The target is a helix-turn-helix protein from Streptomyces. Its binding site is a largely hydrophobic surface of helices and adjoining loops, with positive charges along one side.

Target sequence: MSDINLWDRESWDAIRRARGIGYAEIAEATGITYKAVTKWFYGERTPSLRSQILMAKVLNIPLAEALKNITDPAVRSAIRSVIL

Starting design, a 64-residue minibinder: MTAEEERQVALSSIRTLRSIQDLFHREFNGSPGARLSPATLARYRAEYLRLRRKTDRKIAEAEA

Predicted complex (target, then binder):
Amino acid sequence: MSDINLWDRESWDAIRRARGIGYAEIAEATGITYKAVTKWFYGERTPSLRSQILMAKVLNIPLAEALKNITDPAVRSAIRSVIL
Amino acid sequence: MTAEEERQVALSSIRTLRSIQDLFHREFNGSPGARLSPATLARYRAEYLRLRRKTDRKIAEAEA
Repeated sequence: MSDINLWDRESWDAIRRARGIGYAEIAEATGITYKAVTKWFYGERTPSLRSQILMAKVLNIPLAEALKNITDPAVRSAIRSVIL
Repeated sequence: MTAEEERQVALSSIRTLRSIQDLFHREFNGSPGARLSPATLARYRAEYLRLRRKTDRKIAEAEA
């Protein structure tokens, strides 16, 4: 469970910038501190799974798109069996 | 690895996927403050229901 990762820092930061969403907006919408948000995007800390899901909501990233970032082979096999 | 062990690994992985689907759905439906349109929220709910039905079917098949 702790090895599950839905986010990709570089691509999600690019989406954030393209959509004009600031770190403060993410913090406000998710209830996470501004400082914690900056540490995530600076690569200093890894957001929890819940925080990643809340960011996906703010950034308008659909579940099917976020699931593509999971690398665990058994979970990827399950994703393929369900999504495709 | 035996066929039963393979089945149990697959079940564990599909249940993990179900948990992620449910968590995603809960946060999308329950959290205020997001800038999502009603149309976008409706699309996400439809996607969740479609994927969850497929996931539940796969679990039922593996447990039968």

All structures and binding effects described here were predicted by computation, and none was measured. Each trial mutated the current lead, initially the starting design, and was compared with it.

## Trial 1: position 35

Mutating arginine 35 to proline left computed binding about the same, and the lead was retained. Neither residue at this binder loop position made steady contact with the target.

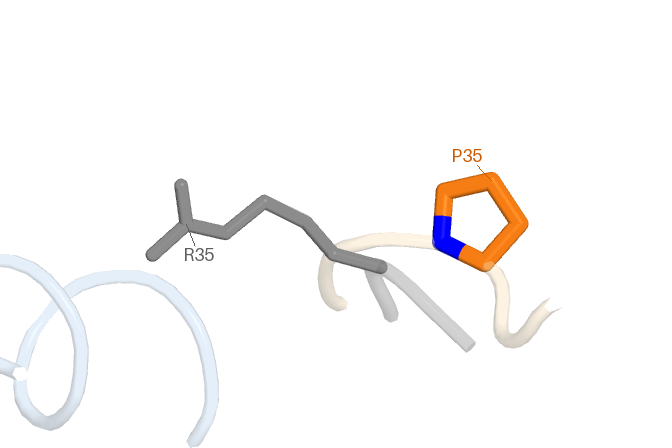
Arginine 35 (gray) to proline (orange), with the old binder overlaid on the new pose; target residues, blue in close-ups, are too distant to appear. The close-ups each come from a single predicted structure, whose polar contacts are dashed; only those that persist from model to model count as bonds in the text.

## Trial 2: positions 17 and 21

Leucine 17 to histidine with glutamine 21 to asparagine was predicted to impair binding and was dropped. The variant could not be placed reliably. In the lead, binder Leu17 lay against target Leu67, Ala78, Ile79 and Val82, and binder Gln21 against target Leu63. Polar histidine may suit that hydrophobic pocket poorly, although the mutations were not separated.

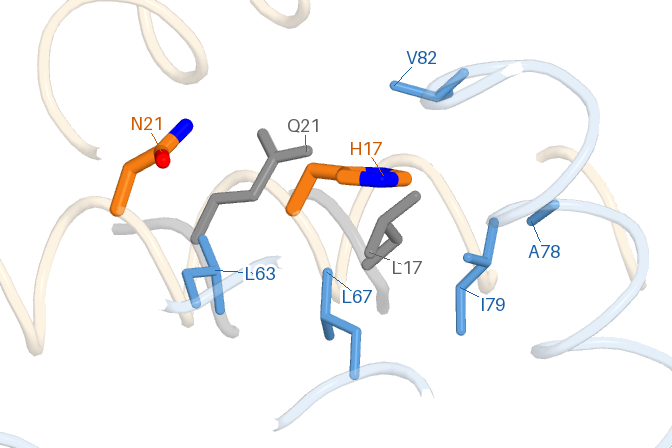
Leucine 17 to histidine and glutamine 21 to asparagine, overlaid on the earlier pose, with target Leu63, Leu67, Ala78, Ile79 and Val82.

## Trial 3: position 14

Isoleucine 14 to leucine was strongly favored by the calculation and became the current lead. In the binder's first helix, isoleucine had only grazed target Ala78, whereas leucine packed against it. Binder Leu36 also reached target Lys57, and binder Glu47 and Leu51 reached target Leu63. Branching farther from the backbone probably suited both the helix and the small alanine opposite.

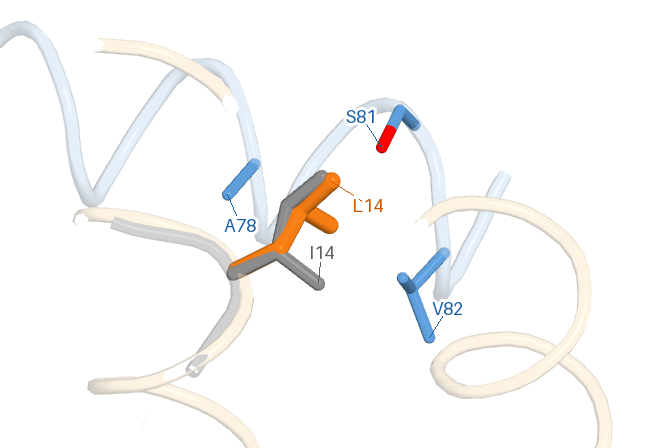
Isoleucine 14 to leucine, with target Ala78, Ser81 and Val82.

## Trial 4: positions 33 and 58

With glycine 33 to leucine and lysine 58 to methionine, computed binding went down, so neither was kept. Both turned marginal contacts into packing, binder Leu33 against target Ala29 and binder Met58 against target Ser81 and Val82. These gains do not explain the decline, though the binder's loop may depend on glycine's flexibility.

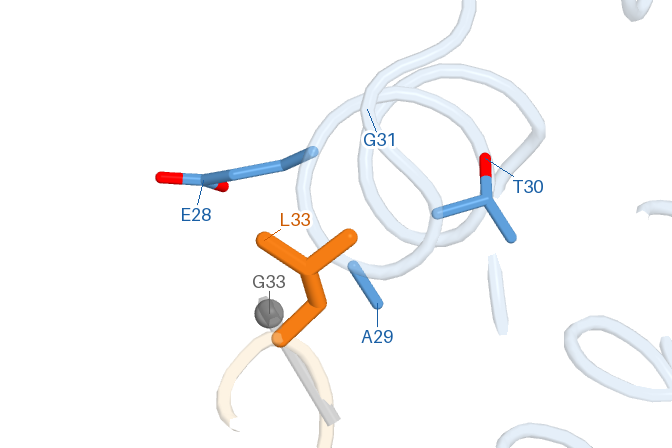
Glycine 33 to leucine, with target Glu28, Ala29, Thr30 and Gly31.

## Trial 5: positions 28 and 44

Phenylalanine 28 to tryptophan with tyrosine 44 to asparagine made little predicted difference and was not adopted. The larger ring at binder position 28 kept target Lys57 and exchanged Ile53 for Ala56, Asn60 and Ile61. Binder Asn44 lost tyrosine's hydrogen bond to target Asn60 and its packing against Asn60 and Pro62. Gain and loss may have cancelled.

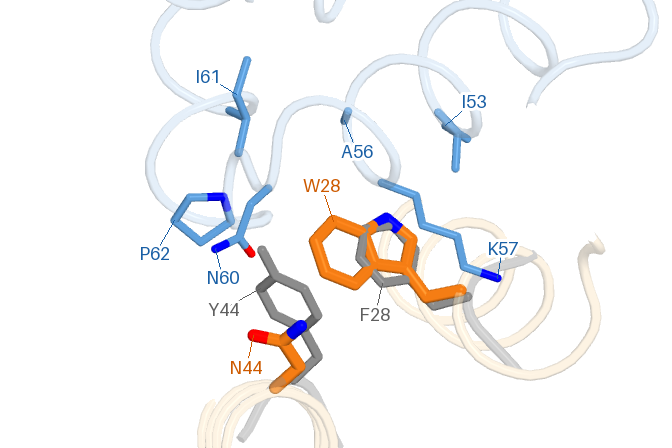
Phenylalanine 28 to tryptophan and tyrosine 44 to asparagine, with target Ile53, Lys57, Asn60 and Pro62.

## Trial 6: positions 28 and 51

Phenylalanine 28 to aspartate with leucine 51 to tryptophan was roughly neutral in the calculation, and the lead stood. Binder Asp28 lost the ring's contacts with target Ile53 and Lys57, while binder Trp51, in the second helix, still met target Leu63 and Ile83. Binder Phe24 picked up target Lys57, perhaps compensating.

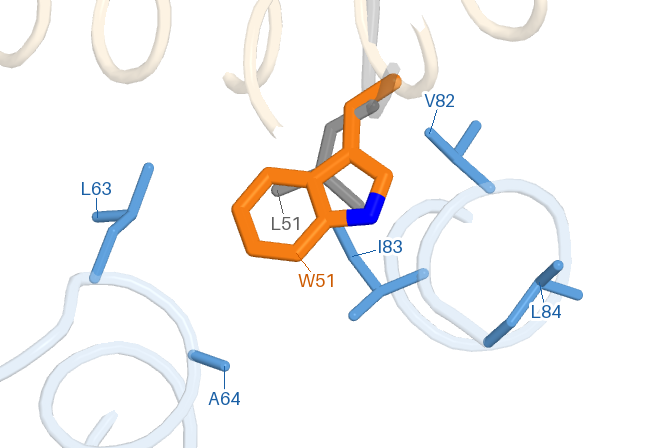
Leucine 51 to tryptophan, with target Leu63, Val82 and Ile83.

## Trial 7: positions 20 and 27

The variant carrying isoleucine 20 to glycine and glutamate 27 to aspartate was expected to be a much weaker binder and was discarded. Glycine nearly abolished the contact with target Ile4. Aspartate kept the salt bridge to target Arg50 and the contact with Ile53, but no longer packed against the arginine. Lost packing or glycine's destabilizing effect on helices could be responsible.

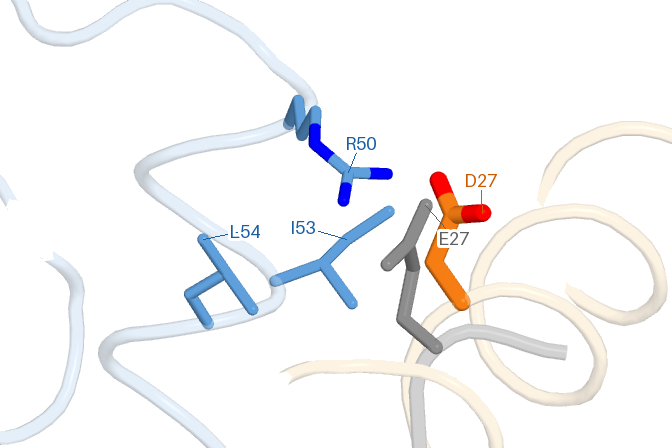
Glutamate 27 to aspartate, with target Arg50, Ile53 and Leu54.

## Trial 8: positions 13 and 23

Serine 13 to glycine with leucine 23 to methionine was predicted to improve binding, and both were carried forward. Binder position 13 still only brushed target Ala74, Val75 and Ala78, and position 23 still rested on target Leu49 and Ile53. The contacts leave the gain unexplained; glycine may allow a closer approach, or flexible methionine an easier fit.

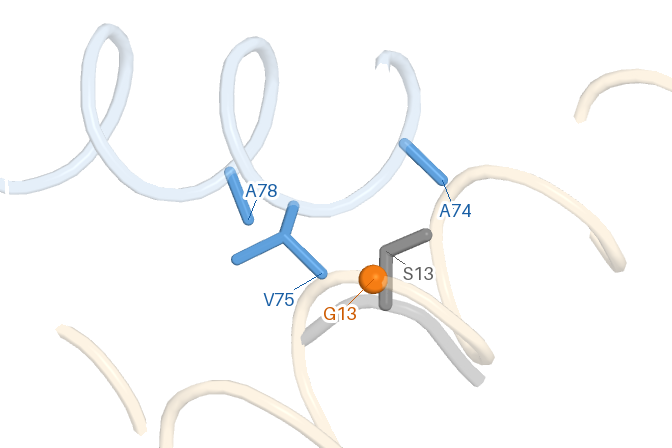
Serine 13 to glycine, with target Ala74, Val75 and Ala78.

## Trial 9: positions 17 and 36

Leucine 17 to phenylalanine with leucine 36 to isoleucine was strongly disfavored by the calculation and was set aside. No dependable bound arrangement emerged. The ring may be too bulky for the target pocket around Leu67 and Ile79, but disturbing binder Leu36, which had leaned on target Lys57, could also matter.

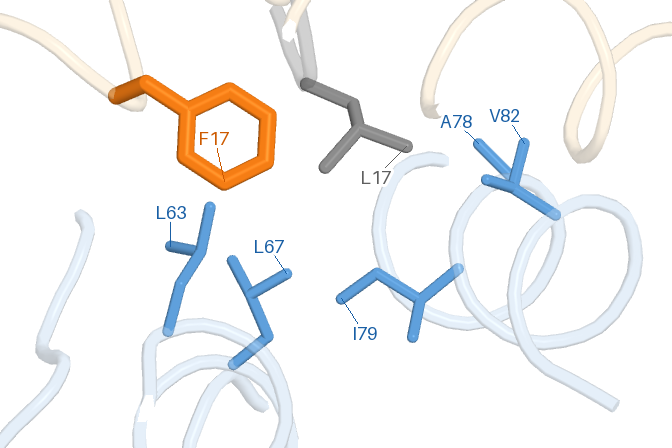
Leucine 17 to phenylalanine, overlaid on the earlier pose, with target Leu67, Ala78, Ile79 and Val82.

## Trial 10: positions 9 and 31

After valine 9 to isoleucine and serine 31 to glycine, computed binding went up, and the variant became the current lead. Binder position 9 remained in marginal contact with target Ala74. In the loop, where serine had only skimmed target Leu54 and Lys57, glycine formed a backbone hydrogen bond to Lys57. Binder Gln21, Phe24 and Phe28 gained target Leu63, Ala66 and Ala56, respectively. A more pliable loop may have helped, although neither mutation was tested alone.

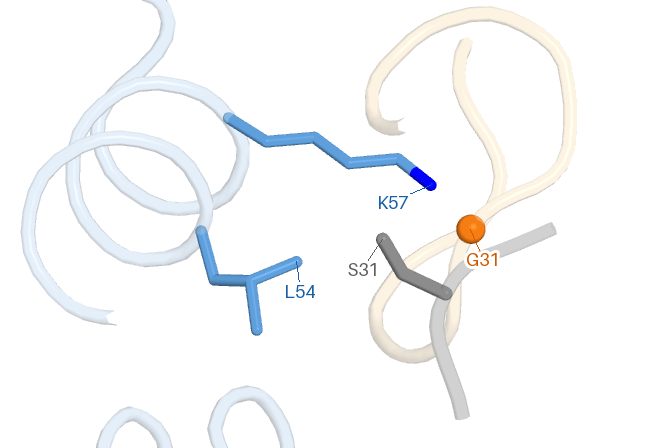
Serine 31 to glycine, with target Leu54 and Lys57.

## Trial 11: positions 16 and 17

Threonine 16 to tyrosine with leucine 17 to isoleucine was predicted to impair binding, leaving the lead in place. Tyrosine preserved the contacts with target Ile4 and Val75, but isoleucine no longer reached target Leu67. Poorer filling of that pocket is a plausible cause, which this pair alone could not establish.

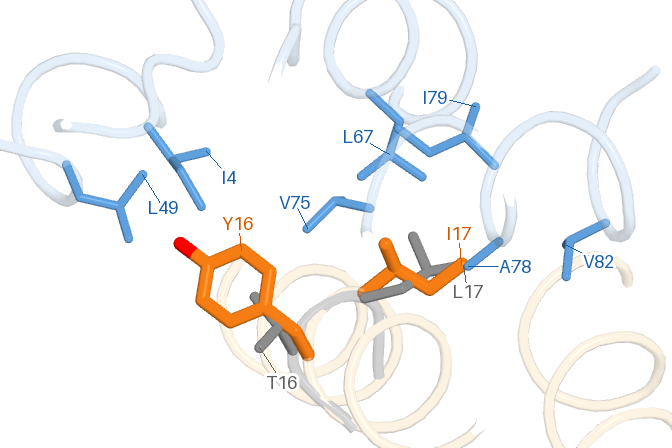
Threonine 16 to tyrosine and leucine 17 to isoleucine, with target Ile4, Leu67, Val75 and Ile79.

## Trial 12: positions 24 and 47

Phenylalanine 24 to isoleucine with glutamate 47 to tyrosine was disfavored by the calculation and was not kept. Binder Phe24 had spanned target Leu6, Ile53, Ala56, Leu63 and Ala66, whereas isoleucine reached only Ile53 and Leu63. Tyrosine gave up glutamate's hydrogen bond to the backbone of target Ala64. Either loss could have contributed.

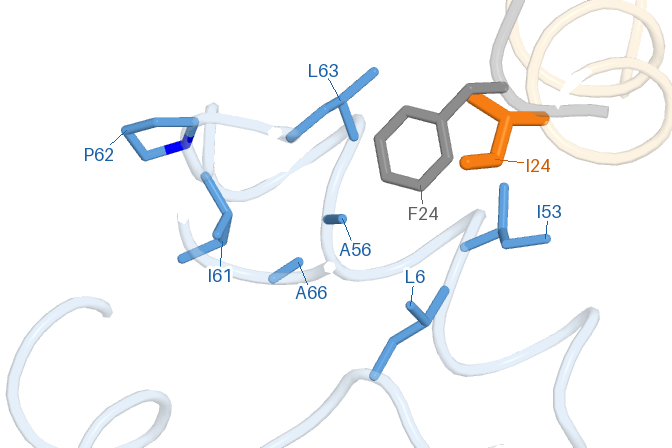
Phenylalanine 24 to isoleucine, with target Leu6, Ile53, Ala56, Leu63 and Ala66.

## Trial 13: position 17

Leucine 17 to isoleucine alone lowered computed binding, and the lead was unchanged. The side chain kept target Ala78 and Val82 but lost Leu67 and Ile79. Because both residues are hydrophobic and equal in size, the pocket appears to select for shape.

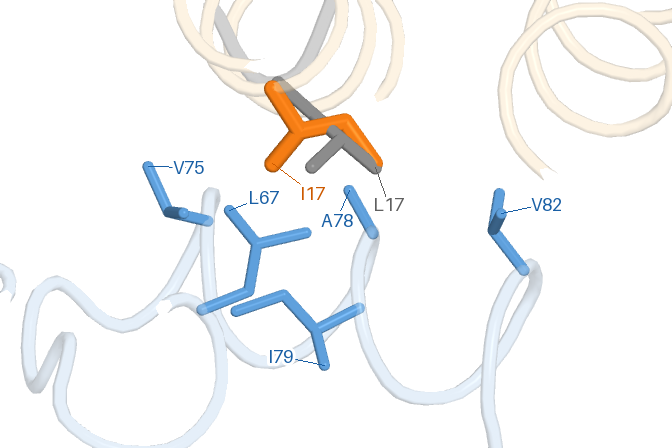
Leucine 17 to isoleucine, with target Leu67, Ala78, Ile79 and Val82.

## Trial 14: position 24

Phenylalanine 24 to isoleucine by itself was expected to give a weaker binder and was rejected. Contacts with target Leu6, Ile53 and Leu63 survived, while those with Ala56 and Ala66 disappeared. The broad ring probably covers this hydrophobic patch more completely than a short, branched chain.

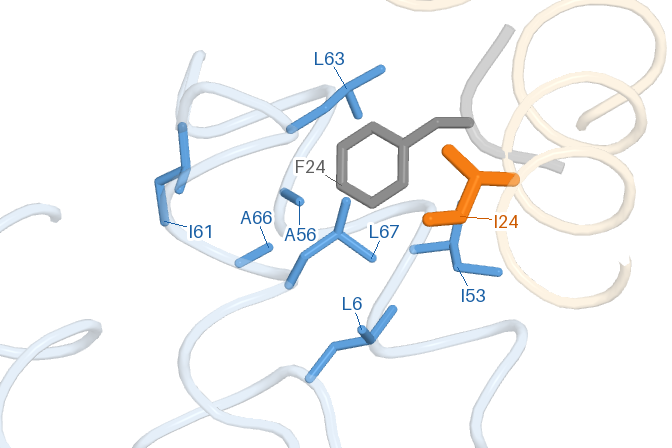
Phenylalanine 24 to isoleucine, among target Leu6, Ile53, Ala56, Leu63 and Ala66.

## Trial 15: positions 13 and 28

With glycine 13 to tyrosine and phenylalanine 28 to glutamate, computed binding went down sharply, and both were dropped. Tyrosine pressed against target Ala74, while glutamate lost the contacts with target Ile53, Ala56 and Lys57. Since aspartate at binder position 28 had been tolerated in another pair, crowding at position 13 seems the likelier cause.

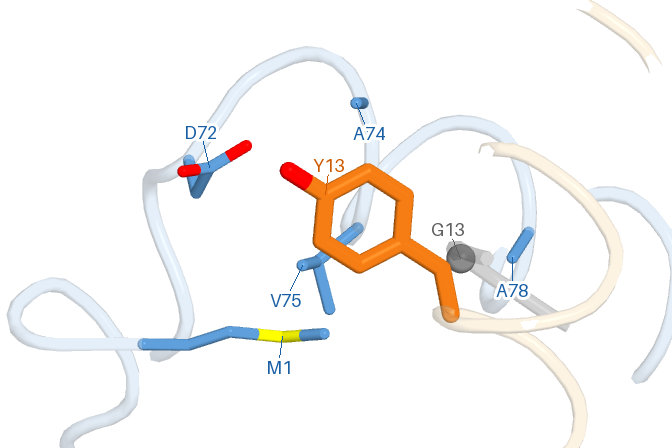
Glycine 13 to tyrosine, with target Ala74, Val75 and Ala78.

## Trial 16: positions 23 and 44

Methionine 23 to lysine with tyrosine 44 to phenylalanine left predicted binding essentially level and did not replace the lead. Lysine retained target Leu49 but lost Ile53. Phenylalanine stayed against target Pro62 without tyrosine's hydrogen bonds to Asn60, suggesting that those bonds are dispensable.

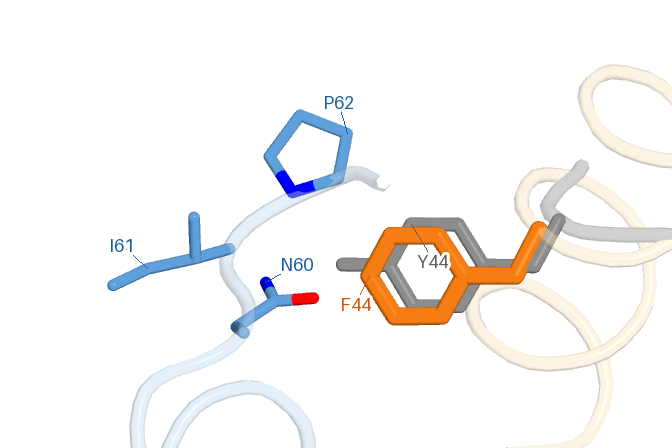
Tyrosine 44 to phenylalanine, with target Asn60, Ile61 and Pro62.

## Trial 17: position 13

Glycine 13 to glutamate was predicted to impair binding severely and was discarded. The variant's placement on the target was uncertain. Glycine had faced target Ala74, Val75 and Ala78, a nonpolar surface that probably offers a carboxylate neither room nor a partner.

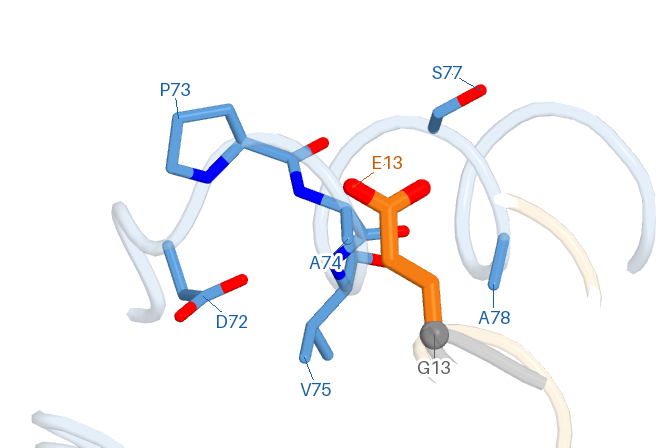
Glycine 13 to glutamate, overlaid on the earlier pose, with target Ala74, Val75 and Ala78.

## Trial 18: positions 13 and 16

Glycine 13 to isoleucine with threonine 16 to phenylalanine was heavily disfavored by the calculation, so the lead remained. Isoleucine packed against target Ala74 and Val75, but binder Leu14 lost target Ala78. Phenylalanine kept target Ile4 and lost Val75. Even hydrophobic bulk may wedge the helices apart, though either mutation could be involved.

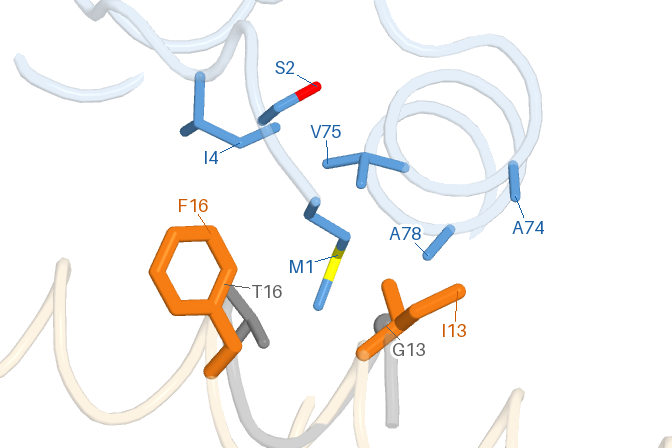
Glycine 13 to isoleucine and threonine 16 to phenylalanine, with target Ile4, Ala74, Val75 and Ala78.

## Trial 19: position 13

Glycine 13 to arginine was expected to make a far weaker binder and was not adopted. Arginine lay against target Ala74 and hydrogen-bonded to its backbone, but binder Thr16, Ile20 and Gln21 lost target Ile4, Leu6 and Leu63, respectively. The long side chain apparently gained local contact at the expense of packing along the helix.

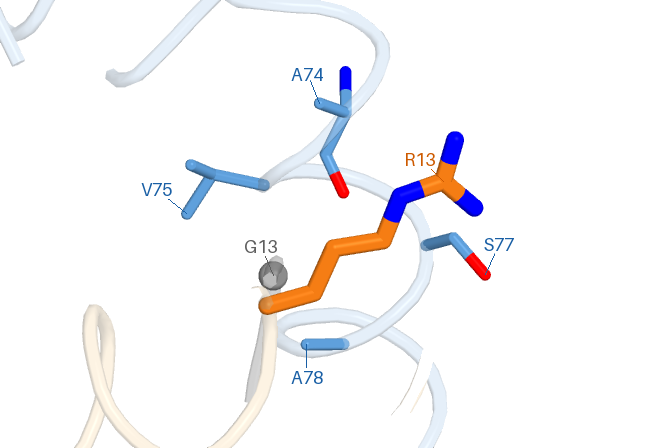
Glycine 13 to arginine, with target Ala74, Val75, Ser77 and Ala78.

## Final design and target preferences

The best design was the lead from trial 10, predicted to bind far better than the start. It combined valine 9 to isoleucine, serine 13 to glycine, isoleucine 14 to leucine, leucine 23 to methionine and serine 31 to glycine.

Final sequence: MTAEEERQIALSGLRTLRSIQDMFHREFNGGPGARLSPATLARYRAEYLRLRRKTDRKIAEAEA

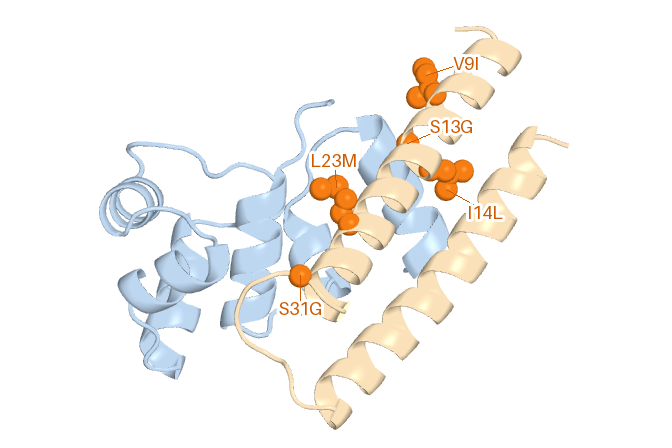
The final complex, with the target pale blue, the binder pale orange and side chains that differ from the start as orange spheres.

The predictions favor a binder whose first helix lays closely fitting hydrophobic side chains along the target: Leu14 against target Ala78, Leu17 in the pocket at target Leu67 and Ile79, and Phe24 across target Ile53, Ala56 and Leu63. They also favor keeping binder Ile20 and Glu27, the latter paired with target Arg50, although these were only changed together. Glycine at binder position 31 appears to suit the loop beside target Lys57. Binder position 35 tolerated proline, and positions 23, 28, 44 and 51 tolerated some paired changes.

The calculations disfavor isoleucine in place of binder Leu14, Leu17 or Phe24, and histidine or phenylalanine at position 17 also fared poorly in pairs. At binder position 13 they favor a minimal residue: every variant with a bulky side chain there, whether charged, aromatic or aliphatic, was predicted to bind far more weakly.